Residue changes in a nanobody against a bacterial DUF4272 domain-containing protein

The target is a bacterial DUF4272 domain-containing protein, with this sequence: MTNTKQWAASHGLCVDDIVSPVDDYNEPYNRTAEDIAIRAIILHCIAAVGYGVDPQPVIAWLKEQSIWGRGSRNEQVFLCTEDASGNECSNARWRQEAQWALLWVIGKVEALGLPTQTCDTERLVDEIMPALGESIDQFVSSAVLRPPAVVLGEEDRTYNLHCHARKAYLDGSMPDDLVYDVLFQRHYAFEWLSGDEDWDDVTTDT

The starting nanobody, numbered sequentially along its chain rather than by an antibody scheme: EVQLVESGGGLVQAGGSLRLSCVASGIIIILSVLAWYRQPPGNERDWVATIKSGTTEYADSVKGRFTVSRDNAKNTLYLQMNSLEPEDTATYYCWDRLSNIWGQGTLVTVSS

Co-folded model of the target and the binder:
């Protein structure tokens, strides 16, 4: 596995302080392809409401699809809140980057892309996700996990880049070529994927 | 709260054209399944057209004459109606599948 510093340099990323690569992880995914697909649908709904979609029909639809209960407690509270704050809506919109990472894990997105820009929202809504109100069955049943080694390699890169970016952010030296919130959301998604914590309880200790 | 507001209806001579608009709030057009329906006087609502991600479908009676489109920036659905016939006279409604909300409708009258 190419160490993260070499990888970053080969892609033109300006990072000086990348730690050594994490040793080989042999652990399998703790989540199924179906779990990941459903999590991506929930995040899609959270982001949609963050963009201004009325949450009430979304809640009804999630119940009709029998996945309302797969939302986290905080997600359910957010969807039930009549006057979500601007900050809550902004945080909800950023979850689209976690959604993007999970879609990559289940083969719905071919290339995750560099963490130097936000995801391709237009393609995500037009080509990848089911329209709000439609059956989720085909989307869920067609999810196929990438090989664990490929996902672990990306998880390691994301972890190390996020650690670097957080330190640079706190020092006031944030690199122009990294988008901190994209790294944070990807790290969050990968920690959920590899761990056994509920969505609300995931930590990105960096 | 979902709201759909149709406009652009009116009186037009047979063979003419008209464009209807449906301005949406509480939904985002690109995420949605939206449809046009029409209700001729004294009759039930008939499906006209549906638009969703990457596809459009039309009733046979309007194929080739009517075109659905959307303007994502204005959150607006359109129905372009060409070669209008007296049989197209109806109140036209837009409908959102997710919320099951209808607009108030806009009347189109096609004179012979």
């Amino acid at each position: 596995m190419t160490n993260t510093k070499q990888w970053a340099a080969s892609h033109g990323l300006c990072v000086d302080d990348i730690v050594s690569p994490v040793d080989d992880y042999n652990e399998p995914y703790n989540r199924t392809a179906e779990d990941i697909a459903i999590r991506a649908i929930i995040l899609h709904c959270i982001a949609a409401v963050g963009y201004g979609v009325d949450p009430q029909p979304v809640i009804a639809w999630l119940k009709e699809q029998s996945i309302w209960g797969r939302g986290s407690r905080n997600e359910q509270v957010f969807l039930c809140t009549e006057d979500a704050s601007g900050n809550e809506c902004s945080n909800a919109r950023w979850r689209q980057e976690a959604q993007w990472a999970l879609l990559w894990v289940i083969g719905k997105v071919e290339a995750l892309g560099l963490p130097t820009q936000t995801c391709d929202t237009e393609r995500l809504v037009d080509e990848i996700m089911p329209a709000l109100g439609e059956s989720i069955d085909q989307f869920v049943s067609s999810a196929v996990l990438r090989p664990p080694a490929v996902v672990l390699g990306e998880e390691d890169r994301t972890y190390n880049l996020h650690c670097h970016a957080r330190k640079a952010y706190l020092d006031g030296s944030m690199p122009d070529d990294l988008v901190y919130d994209v790294l944070f959301q990807r790290h969050y998604a990968f920690e959920w994927l590899s761990g056994d914590e509920d969505w609300d309880d995931v930590t990105t200790d960096t | 709260e979902v709201q759909l507001v149709e406009s652009g209806g009116g009186l037009v001579q047979a063979g003419g054209s008209l464009r209807l608009s449906c301005v949406a709030s509480g939904i985002i057009i690109i995420l949605s399944v939206l449809a046009w329906y029409r209700q001729p006087p004294g009759n039930e609502r008939d499906w006209v057209a549906t638009i969703k991600s990457g596809t459009t479908e039309y009733a046979d009676s309007v194929k080739g004459r009517f075109t659905v489109s959307r303007d994502n920036a204005k959150n607006t659905l359109y129905l372009q109606m060409n070669s209008l016939e007296p049989e197209d006279t109806a109140t036209y409604y837009c409908w959102d599948r997710l919320s099951n909300i209808w607009g108030q409708g806009t009347l189109v009258t096609v004179s012979s």

All structures and binding outcomes here are computed predictions, and none has been tested by experiment.

The first variant makes the change Gly26→Phe in the nanobody's CDR1, and it is computed to be highly unfavorable. In the starting design, Gly26 forms a backbone-to-backbone hydrogen bond with the target's Asp54. With phenylalanine there, the complex cannot be modelled reliably, so there are no new contacts to read. Glycine takes little room and allows backbone angles that other residues resist, and a large ring may upset this close approach on either count. The starting design remains the parent, the best design so far and the one on which the next change is made.

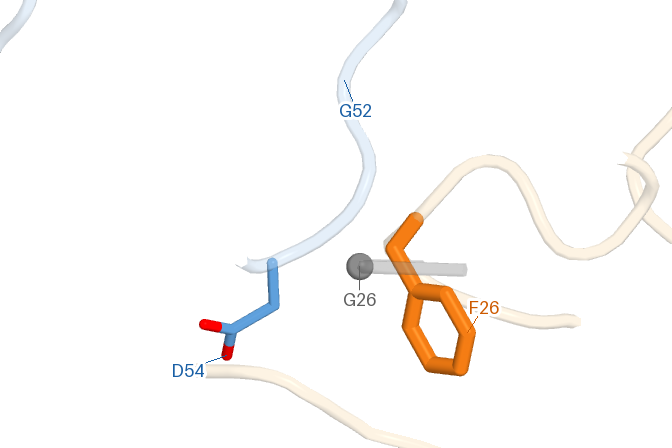
Gly26→Phe laid onto the parent's pose near the target's Gly52 and Asp54, with the old residue in gray, the new one in orange and target residues in blue. Here and below, any dashes link polar atoms that lie close in one sampled model; the text goes by what most predictions agree on, which may be fewer bonds.

With Ser99→Glu in CDR3, the modelled interaction gets much weaker. The parent's serine rests against Pro57, in a target helix, whereas the variant has no dependable placement on the target. Glutamate is longer and charged, a poor partner for a proline ring, and it may also be repelled by the target's nearby Asp54. Ser99 stays.

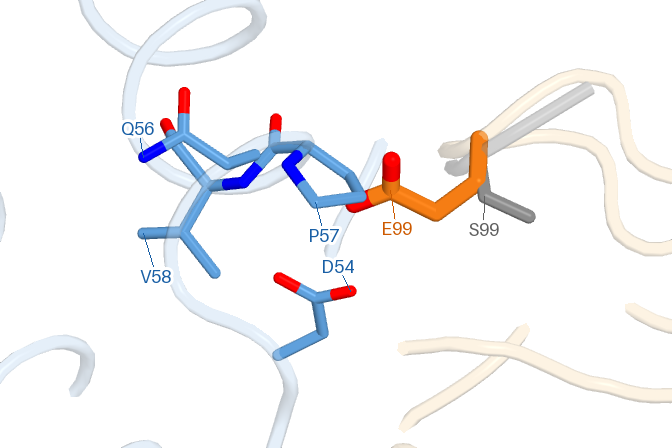
Ser99→Glu superimposed on the parent's pose, with the target's Asp54, Gln56, Pro57 and Val58.

Gly54→Arg, in the nanobody's CDR2, is computed to be favorable. The glycine has no consistent contact with the target. The arginine forms salt bridges with the target's Asp126 and Glu127 and lies along the Glu127 side chain. These neighboring acids sit on a helix, and a long, positively charged side chain is well suited to reaching them. The gain probably comes from adding this charge pairing at a position that was previously idle. This variant becomes the parent.

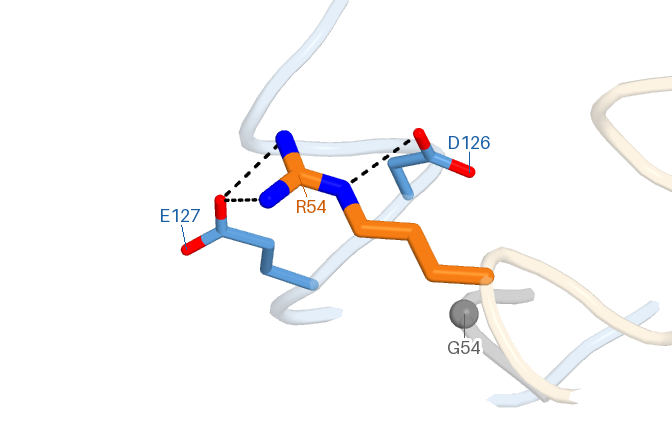
Gly54→Arg in the nanobody, beside the target's Asp126 and Glu127.

Back in CDR1, Gly26→Asp is expected to give a weaker binder. The backbone hydrogen bond to the target's Asp54 survives, but the new carboxylate sits close to that residue's own negative charge. The nanobody's Arg54 picks up contact with the target's Asp126, which is not enough to compensate. Repulsion is a likely contributor, although the poor result with uncharged phenylalanine suggests that losing glycine may carry a cost of its own. Gly26 is retained.

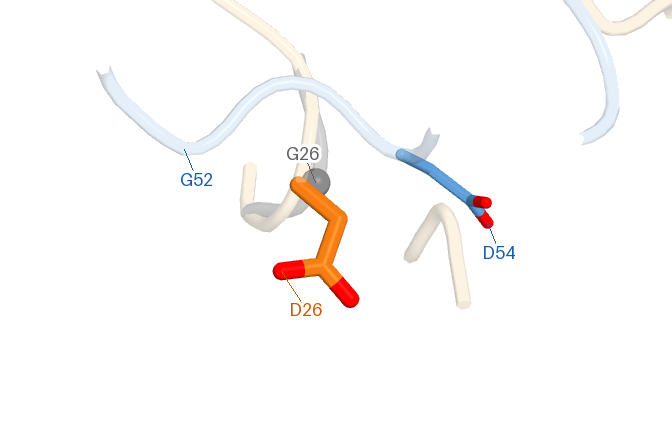
Gly26→Asp with the target's Gly52 and Asp54.

The next variant carries Arg97→Gln in CDR3, and the modelled interaction gets weaker. In the parent, Arg97 hydrogen-bonds to the backbone of the target's Gly133. Glutamine keeps that bond, and the nanobody's Arg54 again gains contact with Asp126, so the contacts alone do not explain the decline. One possibility is that the positive charge matters, since the target residue after Gly133 is the acidic Glu134. The parent keeps its arginine.

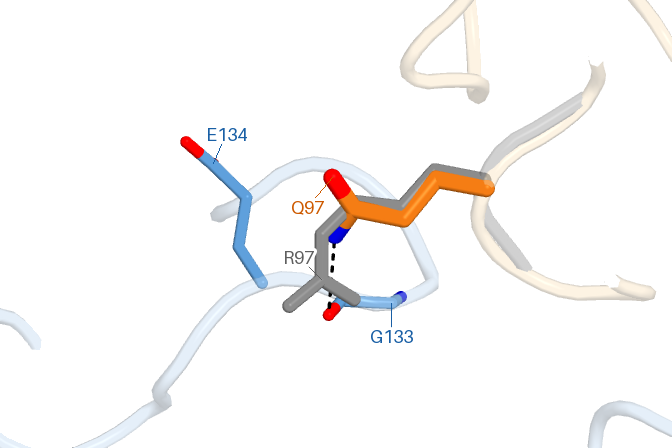
Arg97→Gln alongside the target's Gly133 and Glu134.

Leu31→Ala in CDR1 is computed to be about neutral. The leucine side chain nestles against the target's Ala48, Val125 and Leu132, while its backbone hydrogen-bonds to the backbone of Leu132. Alanine gives up the nonpolar contacts but keeps the hydrogen bond, and the neighboring Ile30 gains contact with the target's Glu122. It seems that the backbone pairing matters more here than filling the hydrophobic patch, or that the new Ile30 contact offsets the loss. With no clear gain, Leu31 stays.

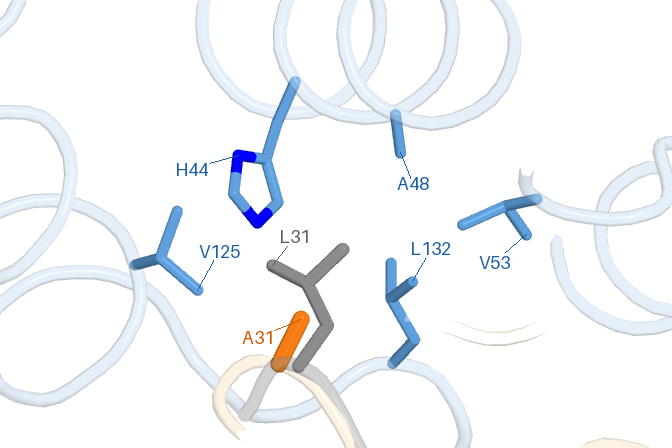
Leu31→Ala among the target's His44, Ala48, Val53, Val125 and Leu132.

Arg97→Ala is expected to make a much weaker binder. Alanine cannot reproduce the arginine's hydrogen bond to the Gly133 backbone, and it makes no lasting contact with the target. The nanobody's Lys52 also loses its close fit against Glu134, though Arg54 gains contact with Asp126. Taken with the glutamine variant, this suggests a graded requirement: losing the charge has a cost, and losing the reach and the hydrogen bond as well costs more. The change is dropped.

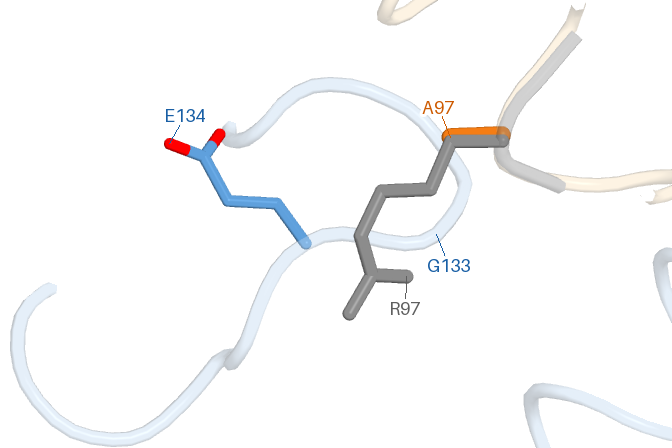
Arg97→Ala with the target's Gly133 and Glu134.

For Ser32→Leu in CDR1, the modelled interaction gets far weaker. The serine only grazes the target's Ala131, and the leucine variant yields no trustworthy arrangement of the two proteins. So light a contact does little to explain so large an effect. Position 32 directly follows the residue that pairs with the target's Leu132 backbone, and a larger side chain may disturb the shape of the nanobody's own loop. The parent is unchanged.

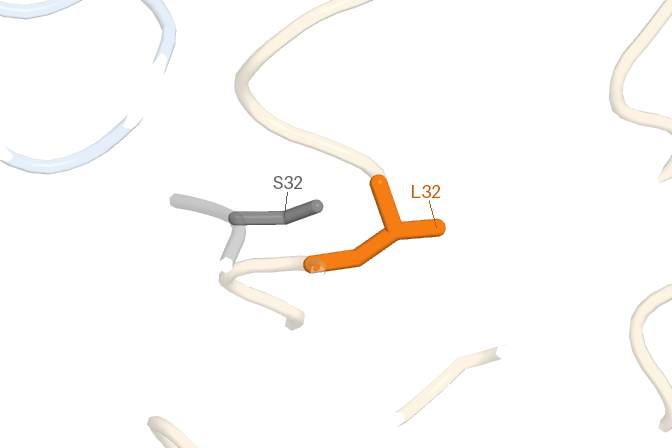
Ser32→Leu, with no target residue near enough to be drawn.

One position along, Val33→Tyr is computed to be favorable. The valine sits against the target's Glu134, whereas the tyrosine only brushes Ala131, Leu132 and Glu134. The added contacts appear elsewhere in the nanobody: Arg54 meets Asp126, Arg97 settles against Gly133, and Leu98 reaches Val58. The benefit may therefore be indirect, with the ring helping to seat CDR3 against the target. The Arg54 contact is an unlikely explanation by itself, since it also appears in variants that fare worse. Tyr33 joins Arg54 in the new parent.

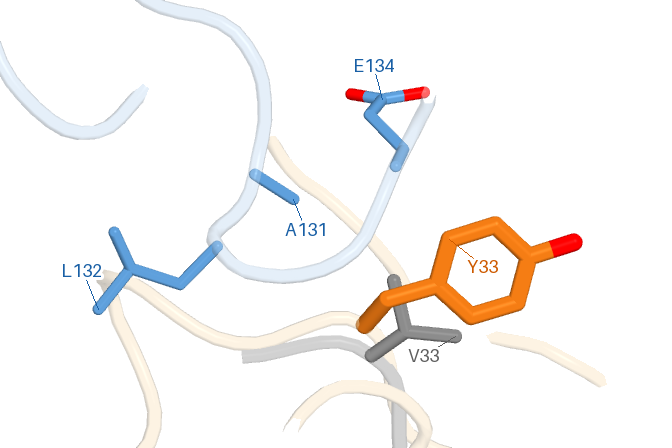
Val33→Tyr next to the target's Ala131, Leu132 and Glu134.

On this parent, Ser32→Thr is computed to be strongly unfavorable. Serine makes glancing contact with the target's Ala131, and threonine makes similarly light contact with Ala131 and Leu132. Nothing in these contacts accounts for the drop. Threonine adds only a methyl group, but it branches right beside the backbone, and in this setting the loop may have little room for anything larger than serine. The parent keeps Ser32.

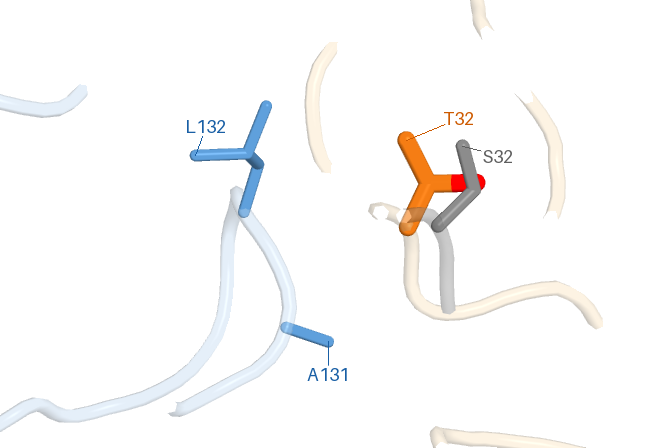
Ser32→Thr near the target's Ala131 and Leu132.

Leu31→Ile is expected to produce a far weaker binder. Where leucine contacts the target's Ala48, Val125 and Leu132 and bonds to the Leu132 backbone, the isoleucine variant cannot be placed with any certainty. Because alanine is tolerated here in the previous parent, a simple loss of hydrophobic contact is an unlikely cause. Isoleucine branches at its first side-chain carbon, unlike either leucine or alanine, and that bulk may obstruct the backbone pairing. Leu31 is kept.

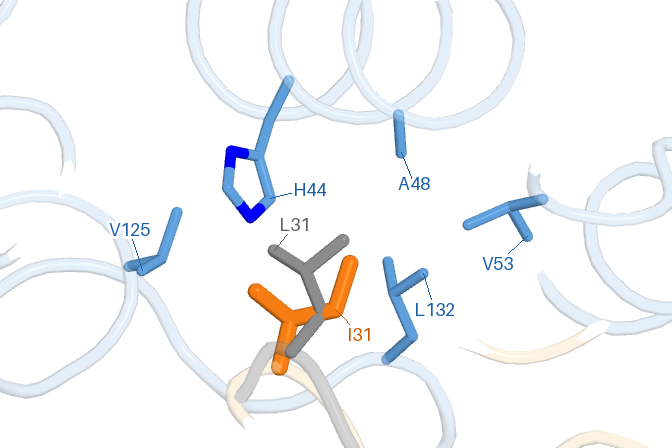
Leu31→Ile with the target's His44, Ala48, Val53, Val125 and Leu132.

With Tyr33→Arg, the modelled interaction becomes much weaker. The tyrosine lies lightly against the target's Ala131, Leu132 and Glu134, and replacing it leaves the binding geometry unresolved. Although Glu134 offers an opposite charge, the nanobody already has Lys52 and Arg97 near that part of the target. Another long, positive side chain may crowd or repel them, in a spot that accepts uncharged residues as different as valine and tyrosine. Tyr33 stays in the parent.

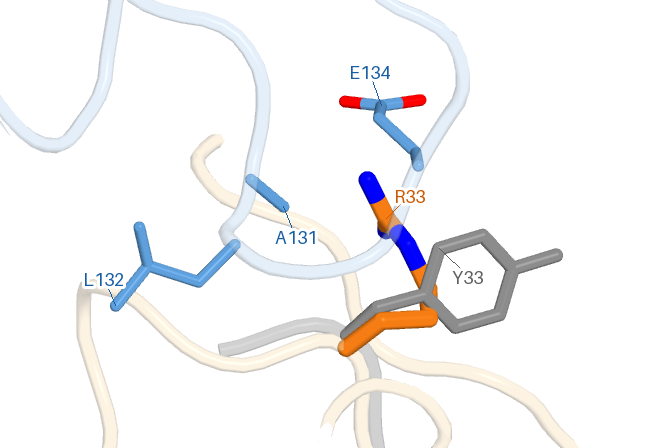
Tyr33→Arg overlaid on the parent's pose, with the target's Ala131, Leu132 and Glu134.

In CDR2, Ser53→Asp is computed to be very unfavorable. In the current parent, the serine just skims the target's Asp126 and Met129. The aspartate variant gives no credible model of the complex, so the cause has to be inferred. The change would put a negative charge close to the target's Asp126 and Glu127, the same acidic pair that the nanobody's Arg54 engages, and repulsion is the natural reading. It is not carried forward.

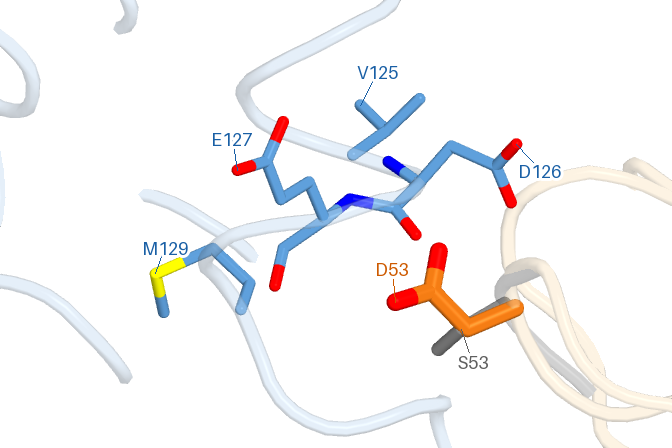
Ser53→Asp placed on the parent's pose, with the target's Val125, Asp126, Glu127 and Met129.

The combination Ser32→Thr + Tyr33→Thr + Ser53→Lys is expected to be a stronger binder. Lys53 replaces the serine's faint contacts by lying against the target's Asp126 and Glu127 and hydrogen-bonding to the backbone of Met129. Thr33 exchanges the tyrosine's loose contacts for a hydrogen bond to Glu134, while Thr32 only brushes Ala131 and Leu132. Around them, the nanobody's Lys52 gains contact with Ala131, and Arg97 forms a salt bridge with Glu134. Ile30 loses its contact with Asp126, and Arg97 no longer sits as snugly against Gly133.

Lysine suits the acidic helix, and a small hydroxyl side chain suits Glu134, but no single change can be given the credit. Ser32→Thr alone is strongly unfavorable in the predictions for this same parent, so its effect either depends on its neighbors or is outweighed by them. Perhaps the smaller residue at position 33 makes room for it. All three changes pass into the new parent.

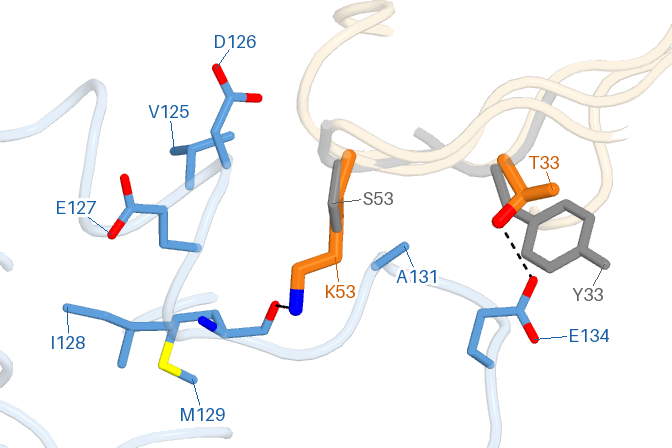
Ser53→Lys and Tyr33→Thr with the target's Val125, Asp126, Glu127, Ile128, Met129, Ala131 and Glu134.

Asn100→Asp in CDR3 leaves the modelled interaction essentially unchanged. Neither asparagine nor aspartate makes a persistent contact with the target. The added negative charge is probably too far from the target's acidic residues to matter, in contrast to those introduced at nanobody positions 26, 53 and 99. Asn100 is retained.

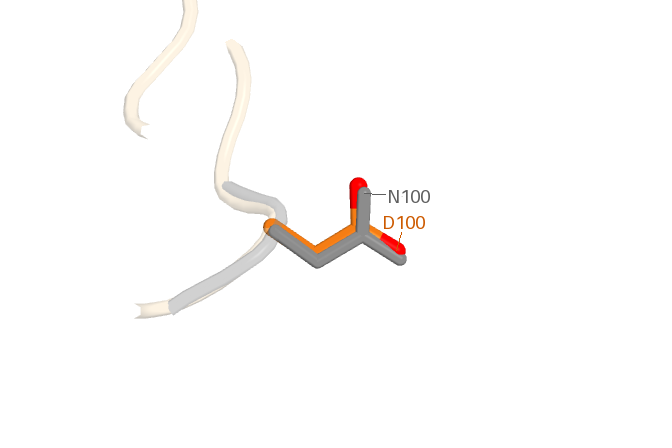
Asn100→Asp, with no target residue close enough to show.

The best design overall thus carries Ser32→Thr + Val33→Thr + Ser53→Lys + Gly54→Arg relative to the start. It is expected to be a much stronger binder than the starting nanobody, and its interface is predicted with confidence.

Its sequence is: EVQLVESGGGLVQAGGSLRLSCVASGIIIILTTLAWYRQPPGNERDWVATIKKRTTEYADSVKGRFTVSRDNAKNTLYLQMNSLEPEDTATYYCWDRLSNIWGQGTLVTVSS

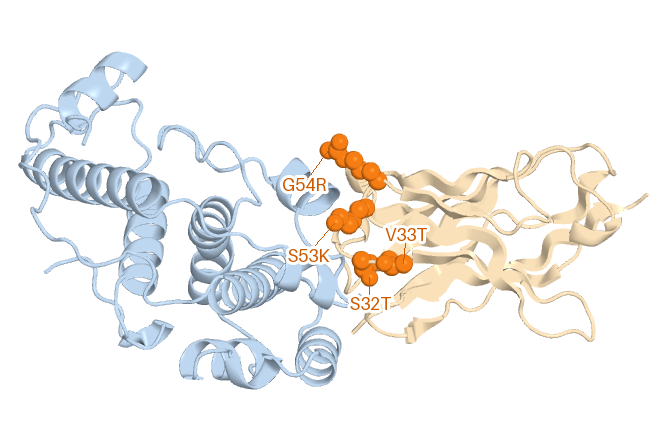
The whole final complex, with the target in pale blue, the nanobody in pale orange and the side chains that differ from the start as orange spheres.

The predictions favor a binder that meets this target's acidic residues with well-placed positive charge and hydrogen bonds. The target's Asp126 and Glu127 call for long, basic side chains, supplied by the nanobody's Arg54, Lys53 and framework Arg70, with the clearest evidence for Arg54. The target's Gly133 and Glu134 are best served by keeping Arg97, supported by Lys52 and an uncharged residue at position 33, either tyrosine or, in the final combination, threonine.

The rest of the modelled interface rests on backbone pairing and nonpolar contact. The nanobody's Gly26 and Glu1 make backbone hydrogen bonds to the target's Asp54, and position 31 pairs with the Leu132 backbone, accepting leucine or alanine. The nanobody's Ile28 covers Tyr51 and Val53, Ile30 meets Val125, and Leu98 lies against Pro57, Trp61 and Leu132, though none of those three nanobody residues is varied here. The small Ser99 sits beside Pro57. On the nanobody side, the predictions argue against acidic residues at 26, 53 and 99, a bulky ring at 26, isoleucine at 31, arginine at 33, shorter neutral replacements for Arg97, and enlarging Ser32 on its own.